# Mutating an antibody Fv against a staphylococcal PTS EIIA domain

The target is the PTS EIIA type-1 domain of the *Staphylococcus aureus* PTS system glucoside-specific EIICBA component: DQVFAGKMMGDGVGFIPEKGEIVAPFDGTVKTIFPTKHAIGLESESGVEVLIHIGIDTVKLNGEGFESLINVDEKVTQGQPLMKVNLAYLKAHAPSIVTPMIITN

The starting Fv, numbered sequentially along each chain: VH: QVQLQQSGPRLVRPSQTLSLTCAISGDSVNKLLQAWSWIRQSPSRGLEWLGRTLRIYDPYDDYAVSVKSRITVNPDTSRNQFTLQLNSVTPEDTALYYCARTPRGVSVGRGYFDYWGQGTLVTVSS VL: QSALTQPASVSGSPGQSITISCTGTSSDGGKMNSVSWYQQHPDKAPKVLLYEVSKRPSGVSSRFSGSKSGNTASLTISGLQAEDQADYHCSSTFGSGPLVFGGGTKLTVL

Modelled complex:
């Protein structure tokens, strides 16, 4: 499960969320929240672009199990909550909750 | 230099499937966070985005509500192209069809179209 | 449901500045957030002029500028030239919603 994130996304890591909350890895700006809420695109103050993809095959959940705490173009600080995730729901309906975090530039 | 070259029939009968191909040179259809779209244009409705194929780790294809029951957009990595399939066409599907690229990045979900194909005028009539 | 409204036509004389508006509405309260503008000459594909409200791709003249206030975006063309006679389209997303195009504006250079 964790091997997939690193090998498929190039410059990135996978992590397992423990507390049902995805937080900002740095100070920056929210660039994209996908309608299905399973992925968030961020840009740091220095211009580093990061995609956070919450779980695996979670696009198929069509937004269920996710609650956005932020809006597109919102400025965020490191550690700020971005998304609440119902881990029990994801564990029941997705093959993995491993969450790739990929640098895209 | 990126170029998008369209091909496909220009006349389709009602109830048939409209199929168009967009061949890509100077770029790859299979890039992370890069989107490839179909857009059509008619005098009465102007430009309409129809759908796209996009990889954001998992495949993420999405389609306009107005056509989502009839449309598929498929990438073909081996030929470096993507296709439009629009089923059960009616004369209201008569339009000039374009393929277009959205540049790679975290803003791809709300991006813009920097390269366009040449356009294919498709007429749907008996 | 989201929509973008543009004037059907605008006109100006060479050397003048003109502005084309693009006003958004969304039934779910989403805000316009990534406005783009396209120029389209007859029988040609659209060409992007601006993205993210005001950013200009390489090769696009600085005579084209963009702004947004609330749910209204504006394209300004300064130093109007005969070659600017074309159709102009805006597009935007609303919140996390799908991309929408405006109805287009025909610019006539007098």
């Amino acid at each position: 499960d964790q091997v997939f994130a690193g090998k498929m996304m190039g410059d990135g890591v996978g992590f397992i969320p423990e507390k049902g909350e995805i937080v900002a890895p740095f100070d920056g700006t929210v660039k994209t929240i996908f309608p299905t809420k399973h992925a968030i695109g961020l840009e740091s103050e220095s211009g580093v672009e990061v995609l956070i993809h919450i779980g695996i095959d979670t696009v198929k959940l069509n937004g269920e199990g996710f609650e956005s705490l932020i809006n597109v173009d919102e400025k965020v600080t490191q550690g700020q909550p971005l998304m609440k995730v119902n881990l029990a729901y994801l564990k029941a309906h997705a093959p993995s909750i491993v969450t790739p975090m990929i640098i895209t530039n | 230099q990126v170029q998008l070259q369209q091909s496909g029939p220009r006349l389709v009968r009602p109830s048939q499937t409209l199929s168009l191909t967009c061949a890509i040179s100077g770029d790859s259809v299979n890039k992370l966070l890069q989107a490839w779209s179909w857009i059509r244009q008619s005098p009465s409705r102007g430009l309409e985005w129809l759908g796209r194929t996009l990889r954001i780790y998992d495949p993420y294809d999405d389609y306009a509500v107005s056509v989502k029951s009839r449309i598929t957009v498929n990438p073909d990595t081996s030929r470096n192209q993507f296709t439009l399939q629009l089923n059960s066409v009616t004369p209201e599907d008569t339009a000039l069809y374009y393929c277009a690229r959205t540049p790679r990045g975290v803003s791809v979900g709300r991006g813009y179209f920097d390269y366009w194909g040449q356009g294919t005028l498709v007429t749907v009539s008996s | 449901q989201s929509a973008l409204t543009q004037p059907a036509s605008v006109s100006g004389s060479p050397g003048q500045s003109i502005t084309i508006s693009c006003t958004g509405t969304s039934s779910d309260g989403g805000k316009m957030n990534s406005v783009s503008w396209y120029q389209q000459h007859p029988d040609k594909a659209p060409k992007v002029l601006l993205y993210e409200v005001s950013k200009r791709p390489s090769g696009v003249s600085s005579r084209f500028s963009g702004s947004k206030s609330g749910n209204t975006a504006s394209l300004t063309i300064s130093g109007l030239q005969a070659e600017d006679q074309a159709d102009y389209h805006c597009s935007s997303t609303f919140g996390s919603g799908p991309l929408v195009f405006g109805g287009g504006t025909k610019l006539t250079v007098l």

All structures and binding outcomes here are predictions, untested by experiment.

## Heavy D58E, V106I and G109F

Heavy D58E in CDR-H2, with V106I and G109F in CDR-H3, leaves predicted affinity about the same. The new phenylalanine lies against target T32, F34 and P35, and the glutamate adds backbone hydrogen bonds. Heavy R110, however, loses its packing against target K31 and V72, possibly offsetting these gains. The starting design remains the parent sequence.

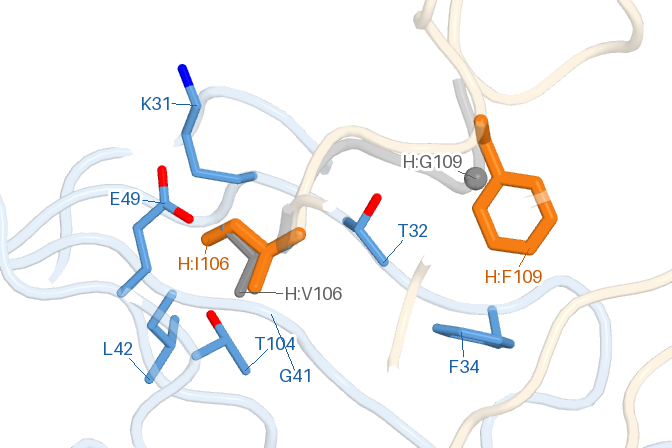
Heavy V106I and G109F near target K31, F34 and E49, with old side chains gray, new ones orange and target residues blue. Here and below, any dashes link polar atoms that lie close in one sampled model; the description keeps to bonds found in a majority of the models.

## Heavy D58E and V106I, light S96N

With heavy D58E and V106I joined by light S96N in CDR-L3, the modelled interface improves. Heavy E58 packs against target I56, heavy I106 reaches the hydrophobic target L51, and light N96 replaces a hydrogen bond to target I33 with packing. Larger side chains may fit better, though none can be credited alone. This becomes the parent sequence.

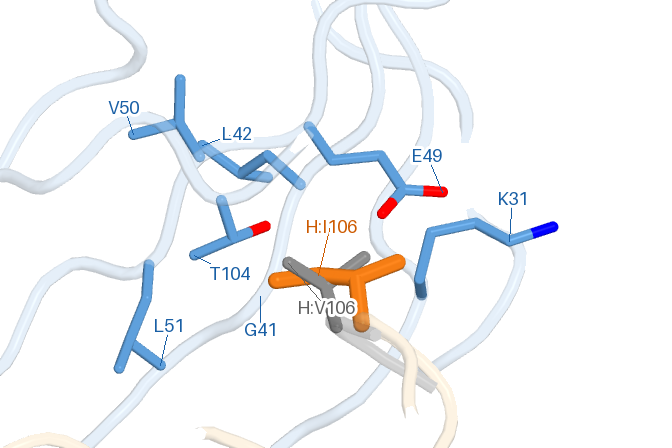
Heavy V106I among target K31, G41, E49 and L51.

## Heavy E58D and V108I, light N33R

Combining heavy E58D and V108I with light N33R in CDR-L1 is disfavored by the calculation. Heavy D58 adds hydrogen bonds to the target backbone at T58 and V59, light R33 makes one at target K31, and heavy I108 meets target F34. Heavy Y60 loses target H38, but the contacts do not clearly explain the decline.

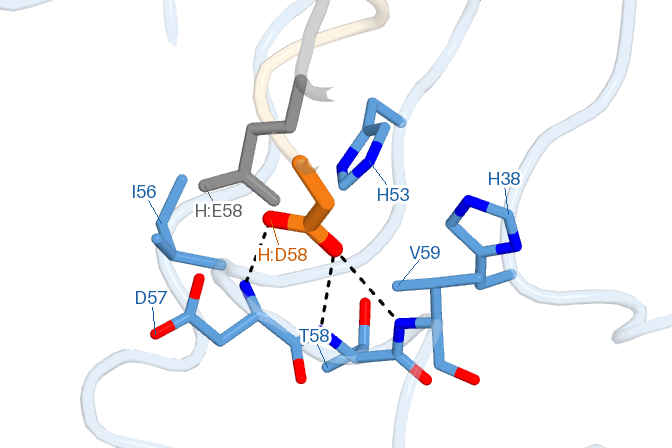
Heavy E58D beside target D57, T58 and V59.

## Heavy E58N and Y60M, light G95I

Predicted affinity decreases with heavy E58N, heavy Y60M and light G95I. Heavy N58 avoids the like charge with target D57 but loses target I56. Heavy M60 keeps the tyrosine's partners, target F34, H38 and V59, though a flexible chain may suit this ring-rich patch less well. Light I95 makes no lasting contact.

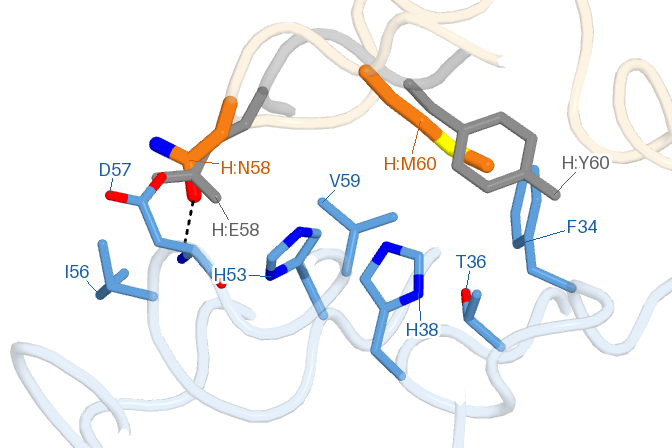
Heavy Y60M and E58N near target F34, H38, D57 and V59.

## Heavy R55Y, V108I and G109F

Heavy R55Y, V108I and G109F together are expected to enhance affinity. Of the three, only F109 steadily touches the target, covering target F34 and P35 where glycine merely grazed the surface. Aromatic rings pack well against phenylalanine and proline, but G109F brought no net gain in the first mutant, so context may matter. Heavy E58 also gains a hydrogen bond to target H53. All three mutations enter the parent sequence.

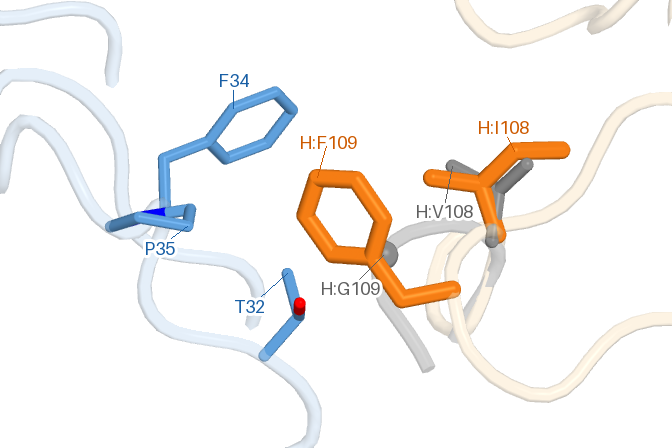
Heavy G109F and V108I by target T32, F34 and P35.

## Heavy R104G and I106V, light N96S

The calculation is indifferent to heavy R104G and I106V with light N96S. The glycine gives up target T104, and the serine target V72. Heavy V106 loses target V50 and L51 but gains a backbone hydrogen bond to target E49. That bond, and new packing by heavy L32, may compensate. The parent sequence stands.

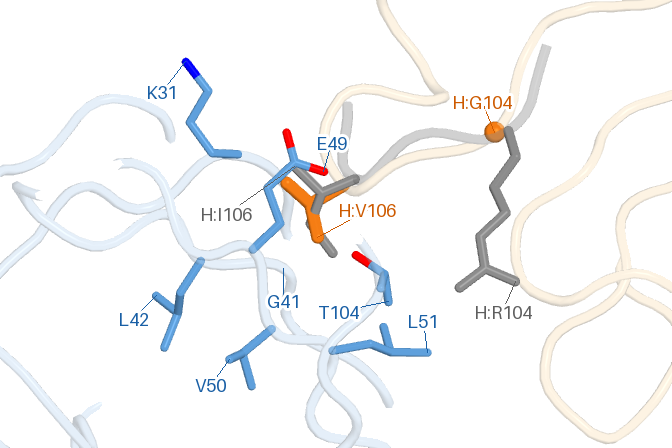
Heavy I106V and R104G near target E49, L51 and T104.

## Heavy L33F and Y57L, light T93E

With heavy L33F in CDR-H1, heavy Y57L in CDR-H2 and light T93E in CDR-L3, the modelled interface deteriorates. Heavy F33 adds target F34, heavy L57 keeps the tyrosine's partners, and light E93 has no stable contact. Heavy I56 loses target H53, perhaps because the CDR-H2 loop shifts.

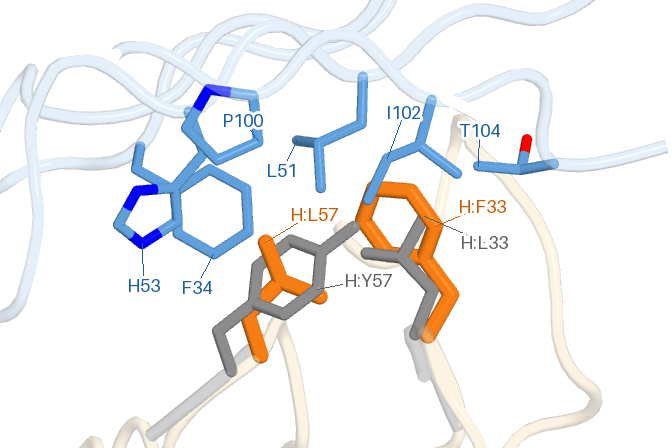
Heavy Y57L and L33F with target F34, L51, H53 and P100.

## Heavy L32S, L33F and Y57L

Pairing heavy L33F and Y57L with heavy L32S is expected to reduce affinity. The serine drops the leucine's faint contacts, heavy L54 loses target F34, and heavy I56 again loses target H53. The repeated decline casts suspicion on the shared mutations without separating them.

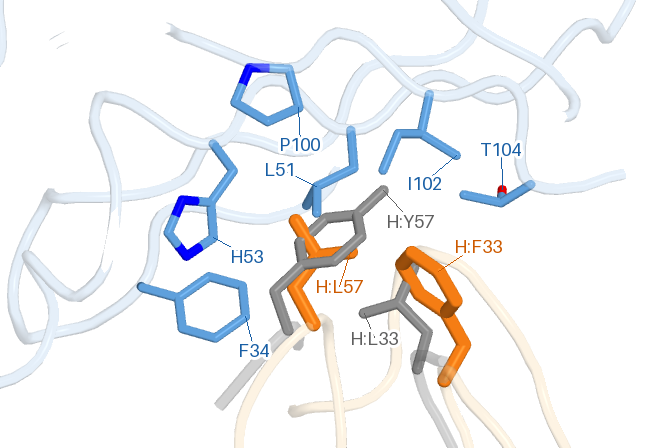
Heavy Y57L and L33F with target L51, H53, I102 and T104.

## Heavy P59W, I106L and R110E

Under heavy P59W, I106L and R110E, predicted affinity decreases sharply. Reversing the charge at heavy 110 removes the salt bridge to target D73, a plausible cause. Heavy L106 also loses target V50 and L51, while W59 only brushes target V59 and replaces a proline that may shape CDR-H2.

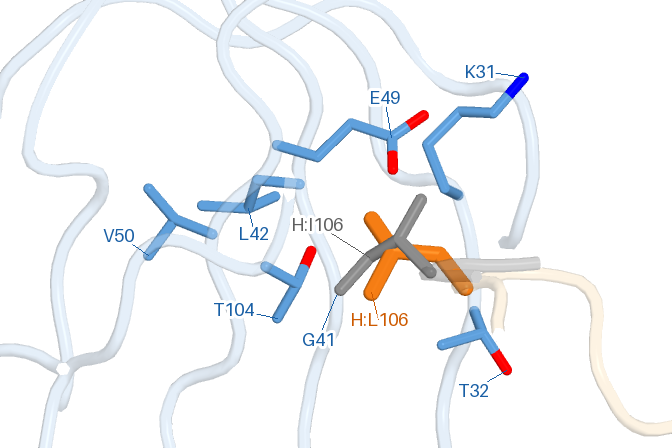
Heavy I106L among target K31, G41, L42 and E49.

## Heavy L32Y, I56L and E58Q

The mutant carrying heavy L32Y, I56L and E58Q is disfavored by the calculation. The tyrosine reaches target L51, and the leucine keeps the isoleucine's partners. Neutral heavy Q58 bonds to target D57 but forfeits hydrogen bonds to target H53 and the T58 and V59 backbone, which may matter more than relieving charge repulsion.

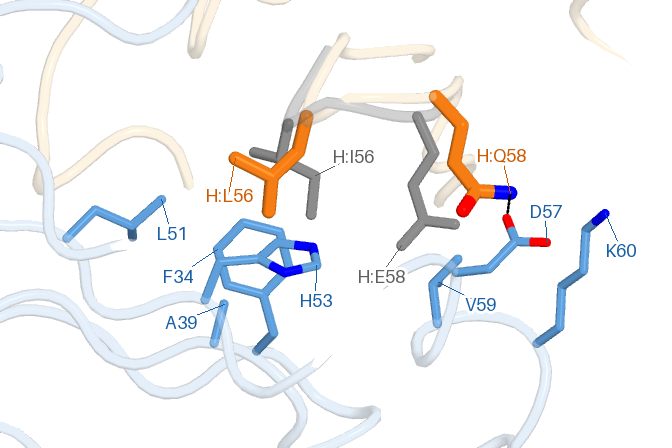
Heavy E58Q and I56L near target F34, H53, D57 and V59.

## Heavy K31A, I108V and F109A

Heavy K31A, I108V and F109A make the modelled interface deteriorate markedly. Neither heavy K31 nor I108 had a lasting contact to lose. Heavy A109 still touches target F34 but not P35, and neighboring heavy R110 loses its salt bridge. The ring may therefore both cover the target and position CDR-H3.

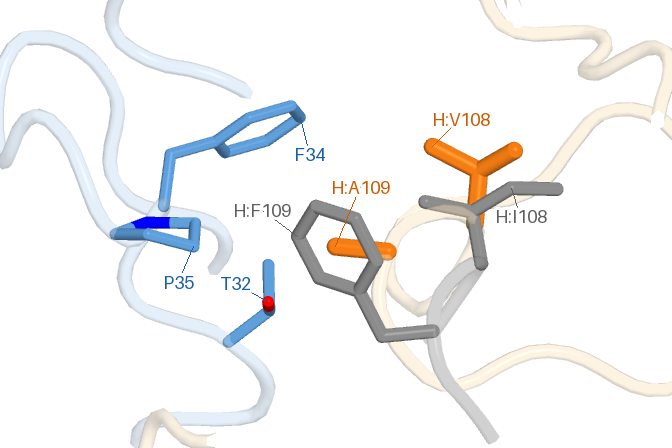
Heavy F109A and I108V by target T32, F34 and P35.

## Heavy L32R and Y57F, light N96D

With heavy L32R and Y57F plus light N96D, predicted affinity holds roughly level. Heavy R32 forms a salt bridge with target D11, while light D96 loosens from target V72. Heavy F57 retains the tyrosine's contacts, suggesting the hydroxyl is dispensable. The parent sequence is kept.

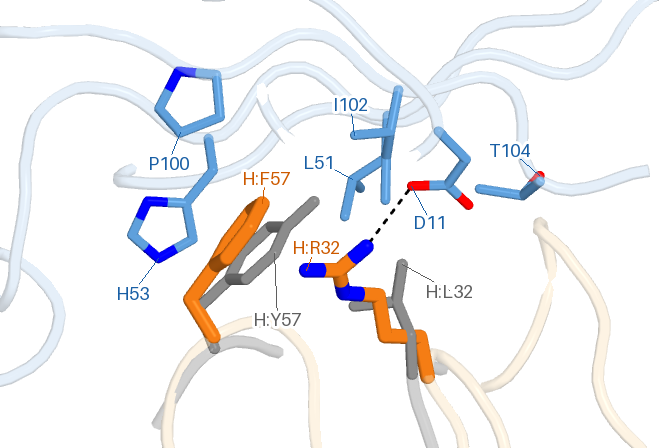
Heavy Y57F and L32R near target D11, H53, P100 and I102.

## Heavy Y57L

Alone, heavy Y57L is slightly favored by the calculation and joins the parent sequence. Leucine rests against target H53, P100 and I102 as tyrosine did, so an aliphatic side chain seems sufficient here. The earlier declines involving Y57L now point toward their other shared mutation, heavy L33F, although it was not tested alone.

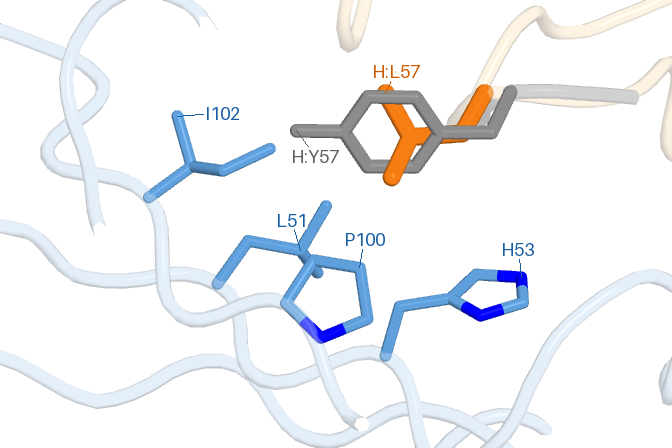
Heavy Y57L with target L51, H53, P100 and I102.

## Heavy L57G and F109D, light N96S

Heavy L57G and F109D with light N96S are expected to reduce affinity greatly. Glycine abandons target H53, P100 and I102, and aspartate leaves target T32, F34 and P35. Heavy R104 loses its hydrogen bond and R110 its salt bridge. Stripping hydrophobic packing from two loops probably unsettles the whole pose.

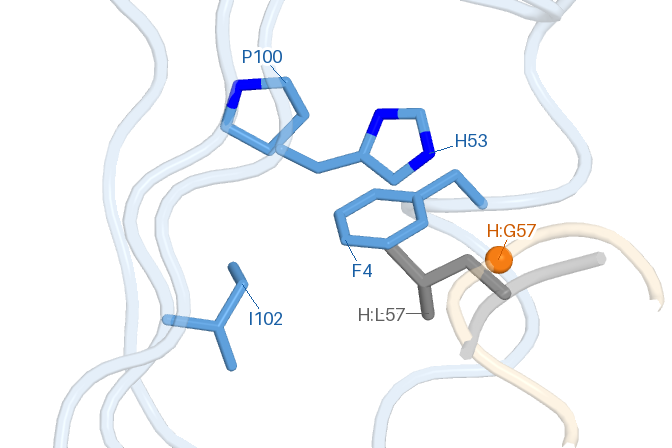
Heavy L57G with target F4, H53, P100 and I102.

## What this target wants from a binder

The best design carries heavy R55Y, Y57L, D58E, V106I, V108I and G109F with light S96N, and its modelled interface is far better than the starting one: VH: QVQLQQSGPRLVRPSQTLSLTCAISGDSVNKLLQAWSWIRQSPSRGLEWLGRTLYILEPYDDYAVSVKSRITVNPDTSRNQFTLQLNSVTPEDTALYYCARTPRGISIFRGYFDYWGQGTLVTVSS VL: QSALTQPASVSGSPGQSITISCTGTSSDGGKMNSVSWYQQHPDKAPKVLLYEVSKRPSGVSSRFSGSKSGNTASLTISGLQAEDQADYHCSSTFGNGPLVFGGGTKLTVL

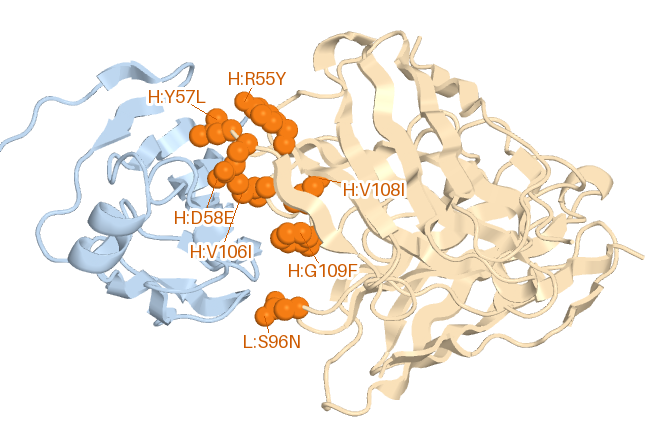
The final complex, with the target pale blue, the binder pale orange and mutated side chains as orange spheres.

The predictions favor an interface carried by CDR-H2 and CDR-H3. In CDR-H3, they prefer phenylalanine at heavy 109 over target F34 and P35, arginine at heavy 110 opposite target D73, and isoleucine or perhaps valine at heavy 106 against target K31, G41 and E49.

In CDR-H2, they favor keeping heavy L54, I56 and Y60 around target F34. Heavy 57 suits a hydrophobic residue, with leucine narrowly ahead, and heavy 58 suits a glutamate that hydrogen-bonds to target H53 despite the nearby target D57.

The calculations argue most strongly against combinations with alanine or aspartate at heavy 109, an acid at heavy 110 or glycine at heavy 57, and less strongly against phenylalanine at heavy 33. Each warning is inferred from mutants carrying several changes.